The target is an Actinomycetes protein containing a glyoxalase/fosfomycin resistance/dioxygenase domain. The binding site lies across the face of a β-sheet, bordered by a short helix and loops.

Target sequence: MSLRFLPYISFPGNAAEAMSHYHEIFGGDLQVLKYADTDTTGFPFTPSPEAVAHAQLEADGLLLSGGDAVGEDNPPLSSDVYSFLLSFDTTAEAEEMIGKFTSRGGEVTMPFEPAPWGDHYGQLTDRFGVVWAFDVPGGAG

Starting design, a 65-residue minibinder: SESERKFELLKEAAKIAAPTARAHVKRRNEELGIEEPNEEDEKENARAFQRVYQRAILAAFMQLQ

Co-folded model of the target and the binder:
Amino acid sequence: MSLRFLPYISFPGNAAEAMSHYHEIFGGDLQVLKYADTDTTGFPFTPSPEAVAHAQLEADGLLLSGGDAVGEDNPPLSSDVYSFLLSFDTTAEAEEMIGKFTSRGGEVTMPFEPAPWGDHYGQLTDRFGVVWAFDVPGGAG
Amino acid sequence: SESERKFELLKEAAKIAAPTARAHVKRRNEELGIEEPNEEDEKENARAFQRVYQRAILAAFMQLQ
């Protein structure tokens, strides 16, 4: 299959903080390109010195990207419109990741435990209001 | 280092993305008949620019990698 899906987040001014948070959780390689690192001559706005033009986190199984939106009235990341699901081979891996989120301000909204369809399943909301689901398929372990 | 290499590629991608985003905004204004942008037009121009610029950085980086 040649399709690749690459989510891109427009942060309301906190891209550096949020992407650093996800880097602490997921590990991998974090790149942060600030507008100060680029030639902004002729841009139709004046970015602040710390504004993120582009950030990307490349970890095993994940490529998450984003940057700071322009202007002052941008919506927060918190939304009922989208969420992410992380699938793991083992419950130990899922529990370790959940612990990384909850030790950093995440709040469990559905405990990670056996579900009626045979998986282990749980949900949390991270400190930025983003919803993450955790699944370990039944029969894997 | 591989991390330093990727950062340099991202800077190169940004050079590609900037003229692309500028062209997008220019074409959009022409199609909308905007010759002298008012305050709201300027806000929309900034948003239109940023949305193309940032995603074009990612796309160009993937090509350069």

The binder's first helix runs from target Q31 toward F43, and its second lies over target Y8, Y35 and H54. Every structure and every effect on binding described here comes from computation, not experiment. Each mutant is built on the current lead, initially the starting design, and compared with it.

Binder F7 rests against target L33 and D37. Is F7Y likely to make the binder stickier toward the target?

Result: No, likely unchanged, so F7 stays. The tyrosine keeps the L33 contact and hydrogen-bonds to D37, while binder A14 loses touch with target T38. A hydrogen bond that replaces bonds to water may bring little net gain.

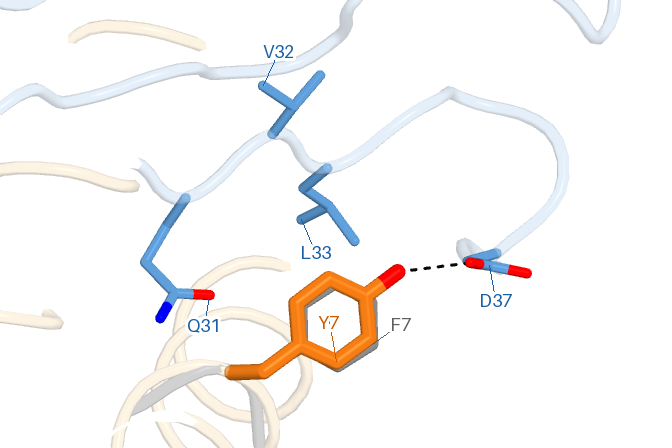
F7Y near target L33 and D37, with the old side chain gray, the new one orange and target residues blue. Only one of the repeated predictions is pictured each time, with dashes for its possible hydrogen bonds; the discussion ignores those that don't recur across predictions.

Binder S3 hydrogen-bonds to target D29 and Q31, F49 lies on target F43, P44 and F45, and Y53 meets target Y35 and F43. True or false: S3K/F49H/Y53N strengthens predicted binding.

Result: False; predicted binding gets weaker, and the lead stands. K3 trades the side-chain bonds for one to the target's L30 backbone. H49 loses F45, and N53 loses Y35 and only grazes F43. Smaller, more polar residues probably cover this aromatic patch poorly, though no single replacement can be blamed.

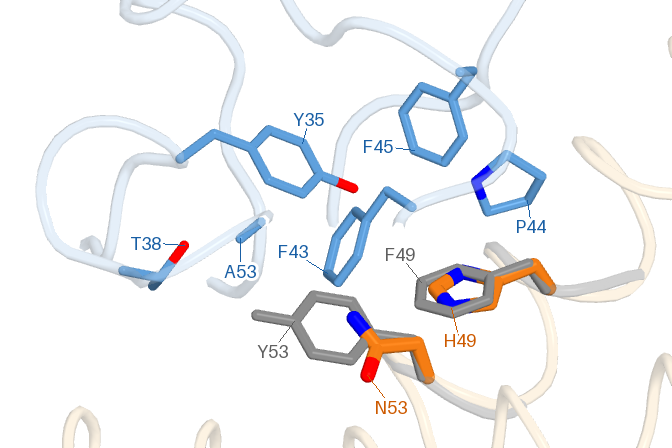
F49H and Y53N beside target Y35, F43, P44 and F45.

Binder L58 sits on the sheet against target L6, Y8 and H54. Which better describes L58Q in the model: a stronger binder than the current lead, or a weaker one?

Result: A weaker one, by prediction, so L58 stays. Glutamine hydrogen-bonds to target S65 but gives up L6, and the backbone of binder Q54 loses its bond to target Y8. An amide seems a poor substitute for leucine on this partly nonpolar surface.

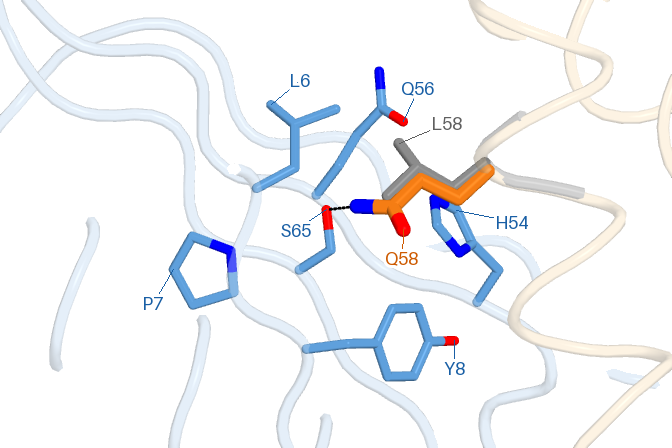
L58Q among target L6, Y8, H54 and S65.

Binder R47, I57 and F61 contact target V70, H54 and Q56, respectively. Is R47L/I57S/F61Y likely to make the binder stickier?

Result: No, likely far less sticky, and the mutant is dropped. Y61 still meets Q56, but L47 and S57 hardly reach their partners. The first helix gains contacts with target D29 and L33 while losing Q56 and T38, and binder Q54 loses its backbone bond to target Y8. Such scattered changes suggest that the binder sits differently, perhaps because serine leaves a gap over H54.

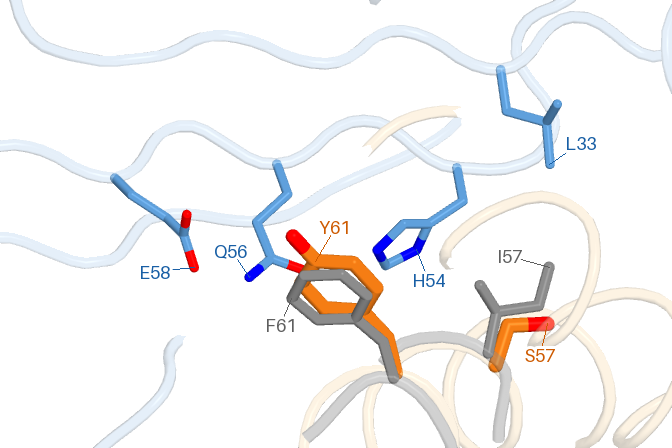
F61Y and I57S near target L33, H54 and Q56.

Binder S3 bonds to target D29 and Q31 through its side chain, and to Q31 through its backbone too. True or false: S3H improves computed binding.

Result: True, computed binding improves, and this mutant becomes the lead. Histidine makes the same set of hydrogen bonds, so the contacts alone do not explain the gain. Its larger ring may cover the strand better while still donating and accepting bonds.

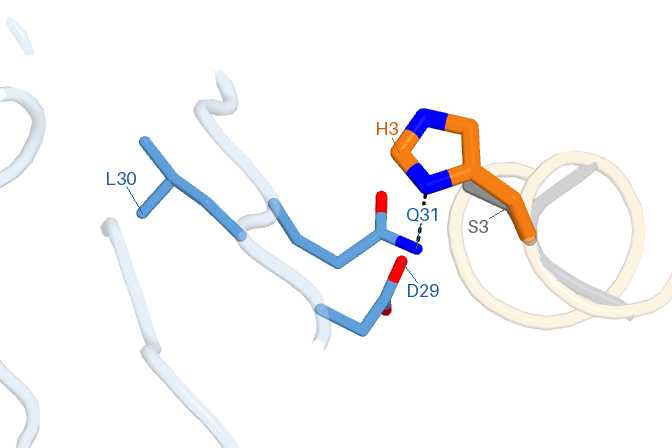
S3H beside target D29, L30 and Q31.

Binder R22 brushes target T41, G42 and F43, A48 has no lasting target contact, and Q50 leans on target V70. Is R22M/A48V/Q50A predicted to be a stronger binder than the current lead, or a weaker one?

Result: A stronger binder in the prediction, and all three replacements are carried forward. M22 settles against G42 and F43, A50 keeps the V70 contact, and V48 stays clear of the target. Nonpolar side chains plausibly suit F43 and V70 better than arginine and glutamine do, but the credit belongs to the set.

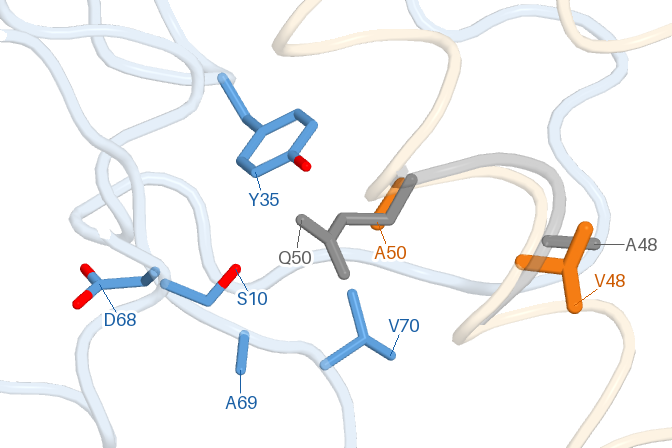
Q50A and A48V, with target Y35, D68 and V70.

Binder M22 now lies against target G42 and F43, while I57 meets target H54 and F61 meets Q56. Is M22F/I57R/F61V likely to make the binder stickier?

Result: No, likely much less sticky, so the lead is unchanged. F22 keeps the loop contacts, but V61 only skims H54 and Q56. R57 stays on H54 and hydrogen-bonds to target Y8 and the A53 backbone, while binder Q54 loses its bonds to target Y8 and Y35. Arginine may be intruding on the glutamine's network, although the shrinkage at position 61 could matter too.

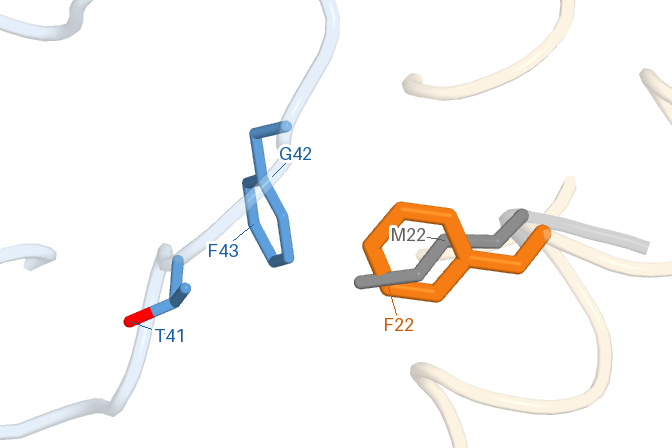
M22F beside target T41, G42 and F43.

Binder M62 touches target L6. True or false: M62L strengthens modelled binding.

Result: False; modelled binding is essentially unchanged, and M62 stays. Leucine makes only glancing contact with target R4, L6 and L63, and binder L58 also loses L6. Close packing on L6 therefore seems to count for little by itself.

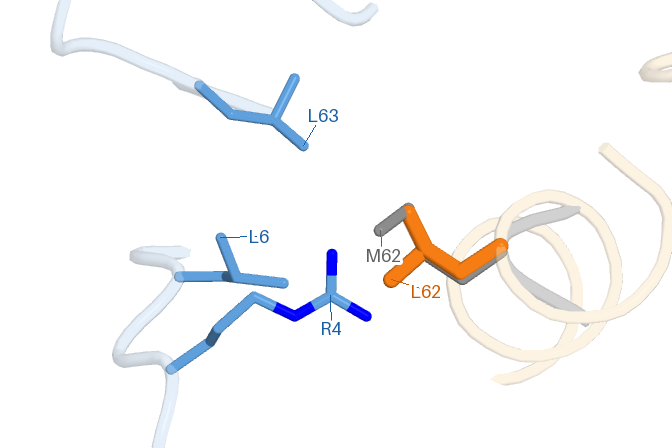
M62L near target R4, L6 and L63.

Binder F7 covers target L33 and D37, and L10 lies among target Q31, H54 and Q56. Binder R55 rests on target Y8 and hydrogen-bonds to target S10. Which better describes F7E/L10S/R55Q in the model: a stronger binder than the current lead, or a weaker one?

Result: A far weaker one, as modelled, and it is set aside. E7 makes only a backbone bond to Q31, and the new serine scarcely reaches Q31 and L33. Q55 keeps Y8 but loses the bond to target S10, and binder Q54 loses its backbone bond to Y8. Stripping two hydrophobic side chains from the first helix is a likely cause, and E7 may also be repelled by D37, but the effects cannot be separated.

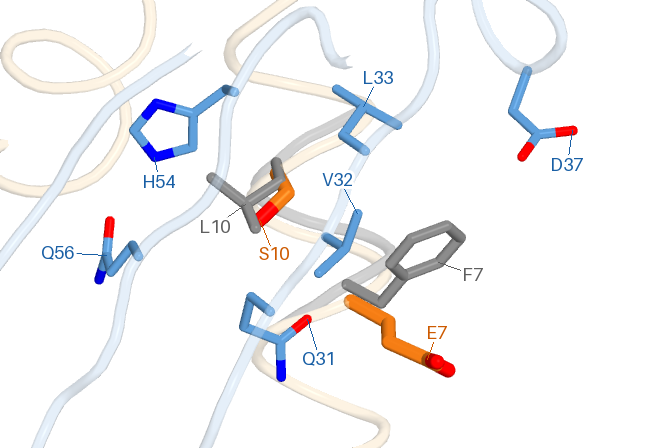
L10S and F7E opposite target Q31, L33, D37, H54 and Q56.

Binder E42 makes no persistent contact with the target. Is E42Q likely to make the binder stickier?

Result: No, likely unchanged, so E42 remains. Glutamine just brushes target P44. The position is probably too peripheral for its charge to matter much.

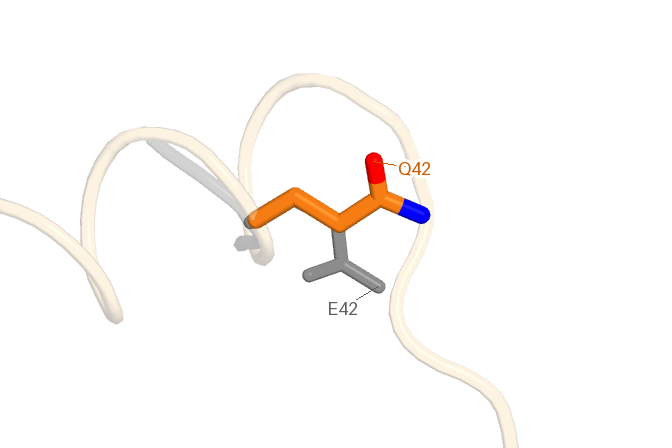
E42Q, with no target residue close enough to be drawn.

Binder L58 contacts target L6, Y8 and H54. True or false: L58F strengthens predicted binding.

Result: False; predicted binding gets weaker, and leucine is retained. Phenylalanine keeps all three partners and adds target L63 and S65, but binder Q54 loses its bond to the target's A53 backbone. The ring may be bulky enough to disturb its neighbor one turn away. Together with L58Q, this suggests that both size and polarity matter here.

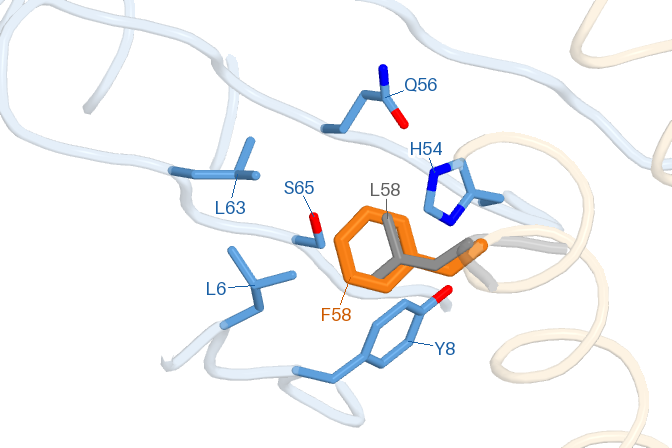
L58F among target L6, Y8, H54, L63 and S65.

Binder T20, in the first helix, makes no persistent contact with the target. Is T20I predicted to be a stronger binder than the current lead, or a weaker one?

Result: A stronger binder, by prediction, and it takes over as the lead. Isoleucine has no lasting target contact either, so the interface offers no explanation. It may steady the binder's own fold, since it generally suits a helix better than threonine does.

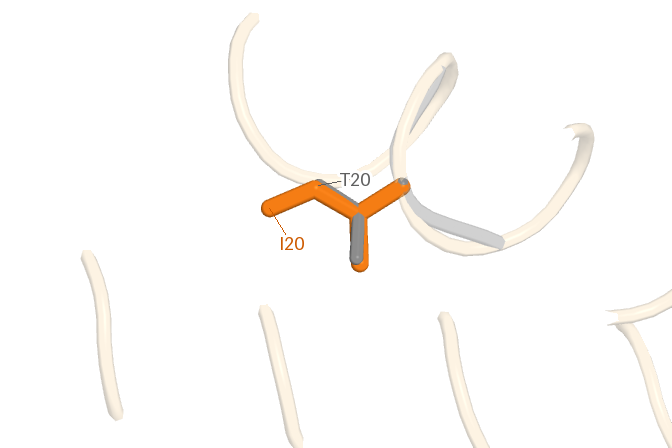
T20I, with no target residue near enough to appear.

Binder M22 rests on target G42 and F43. Is M22L likely to make the binder stickier?

Result: No, likely about the same, and M22 is kept. Leucine leaves F43 and only lightly touches G42 and P44. Snug packing here seems dispensable, which cautions against crediting methionine alone for the gain from R22M/A48V/Q50A.

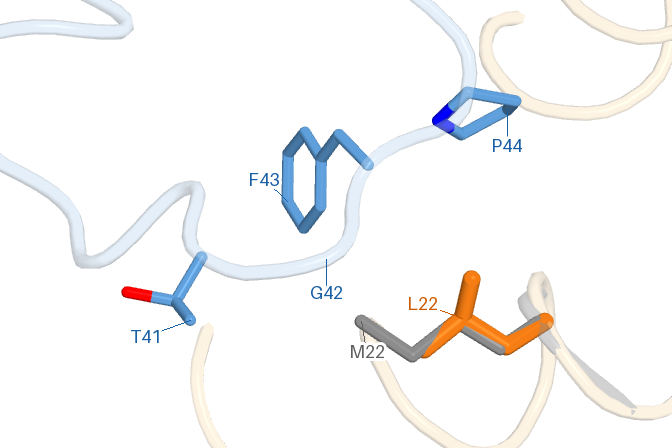
M22L beside target G42, F43 and P44.

Binder L58 lies against target L6, Y8 and H54. True or false: L58E improves computed binding.

Result: False; computed binding gets weaker, and the lead holds. Glutamate keeps H54 and bonds to target S65, but loses L6 and Y8. Binder Q54 gains a side-chain bond to target Y8 while losing its backbone bond and packing there, along with its bond to the A53 backbone. Partly burying a charge is probably costly, and like glutamine and phenylalanine, glutamate unsettles Q54.

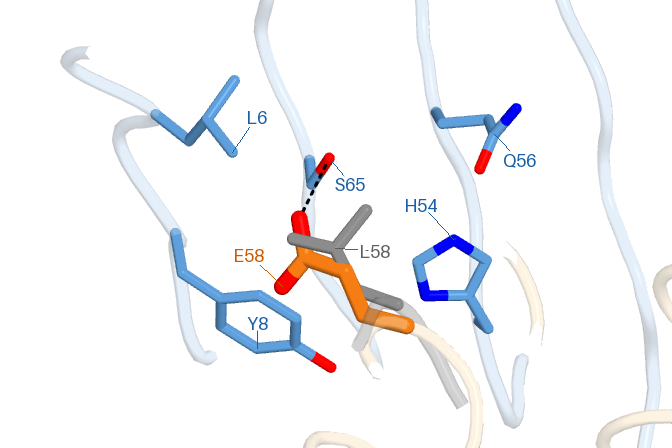
L58E near target L6, Y8, H54 and S65.

Binder Q54 fits against target Y8, A53 and G67. Its side chain hydrogen-bonds to target Y35 and the backbones of A53 and D68, and its own backbone bonds to Y8. Which better describes Q54L in the model: a stronger binder than the current lead, or a weaker one?

Result: A much weaker one, as modelled, so Q54 stays. Leucine sits against A53, G67 and D68, but all those hydrogen bonds vanish, and binder L10, M22 and L58 each lose a contact. A nonpolar side chain probably leaves the pocket's polar groups covered but without partners.

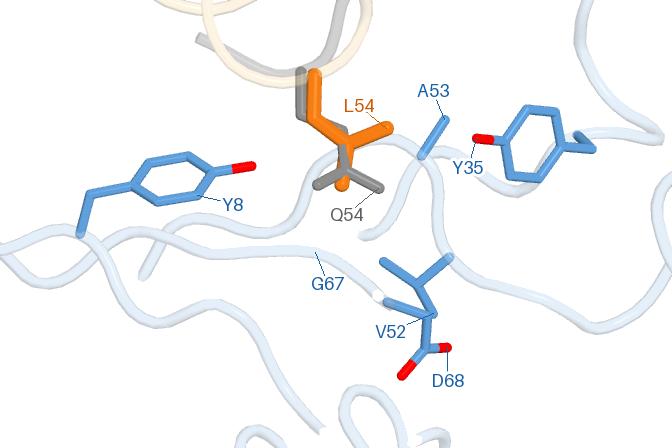
Q54L among target Y8, Y35, A53, G67 and D68.

Binder L10 nestles against target Q31, H54 and Q56. Is L10Y likely to make the binder stickier?

Result: No, likely less sticky, and L10 is kept. Tyrosine retains Q31 and H54 but loses Q56, and binder Q54 loses its contacts with target Y8 and its bond to the A53 backbone. The larger ring may shift the binder on the sheet.

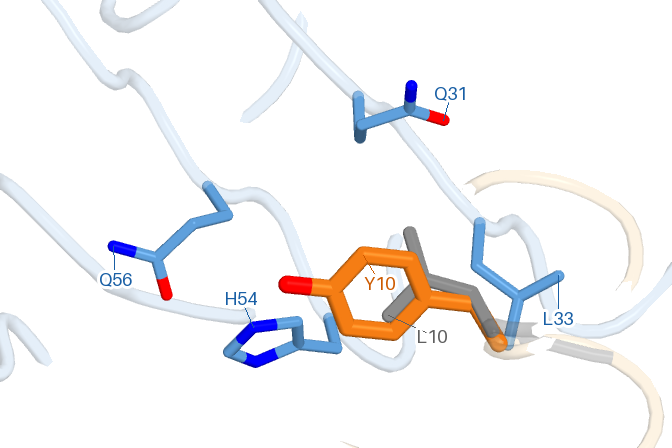
L10Y opposite target Q31, L33, H54 and Q56.

The best design overall carries S3H/T20I/R22M/A48V/Q50A. It is predicted to bind far better than the starting design, and its interface is modelled with confidence.

Final sequence: SEHERKFELLKEAAKIAAPIAMAHVKRRNEELGIEEPNEEDEKENARVFARVYQRAILAAFMQLQ

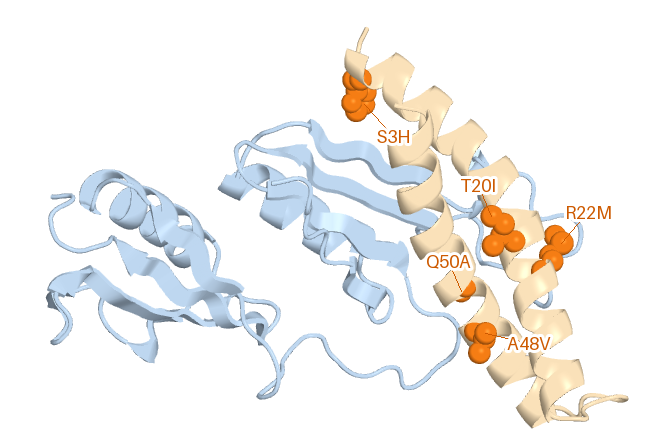
The final complex, with the target pale blue, the binder pale orange and side chains that differ from the start as orange spheres.

Against this target, the predictions favor a polar anchor surrounded by well-fitted hydrophobic side chains. The anchor is binder Q54, bonded to target Y8, Y35 and the A53 and D68 backbones. Beside it, leucine is preferred at binder positions 58 and 10, over target Y8, H54 and Q56. Histidine is favored over serine at position 3, facing target D29 and Q31.

Evidence from combined replacements also supports keeping binder F49 and Y53 on the target's F43 patch, I57 on H54, F61 on Q56, R55 by Y8 and S10, and an aromatic ring at position 7 on L33. M22, V48 and A50 are favored as a group, and I20 helps without touching the target, while positions 22, 42 and 62 tolerate conservative changes.

The predictions argue against a hydrophobic residue in place of Q54, polar residues at 58, aromatic bulk at 10 or 58, and trading several packing residues for small or polar ones. Extra contacts appear to be a poor bargain when they disturb the bonds around Q54.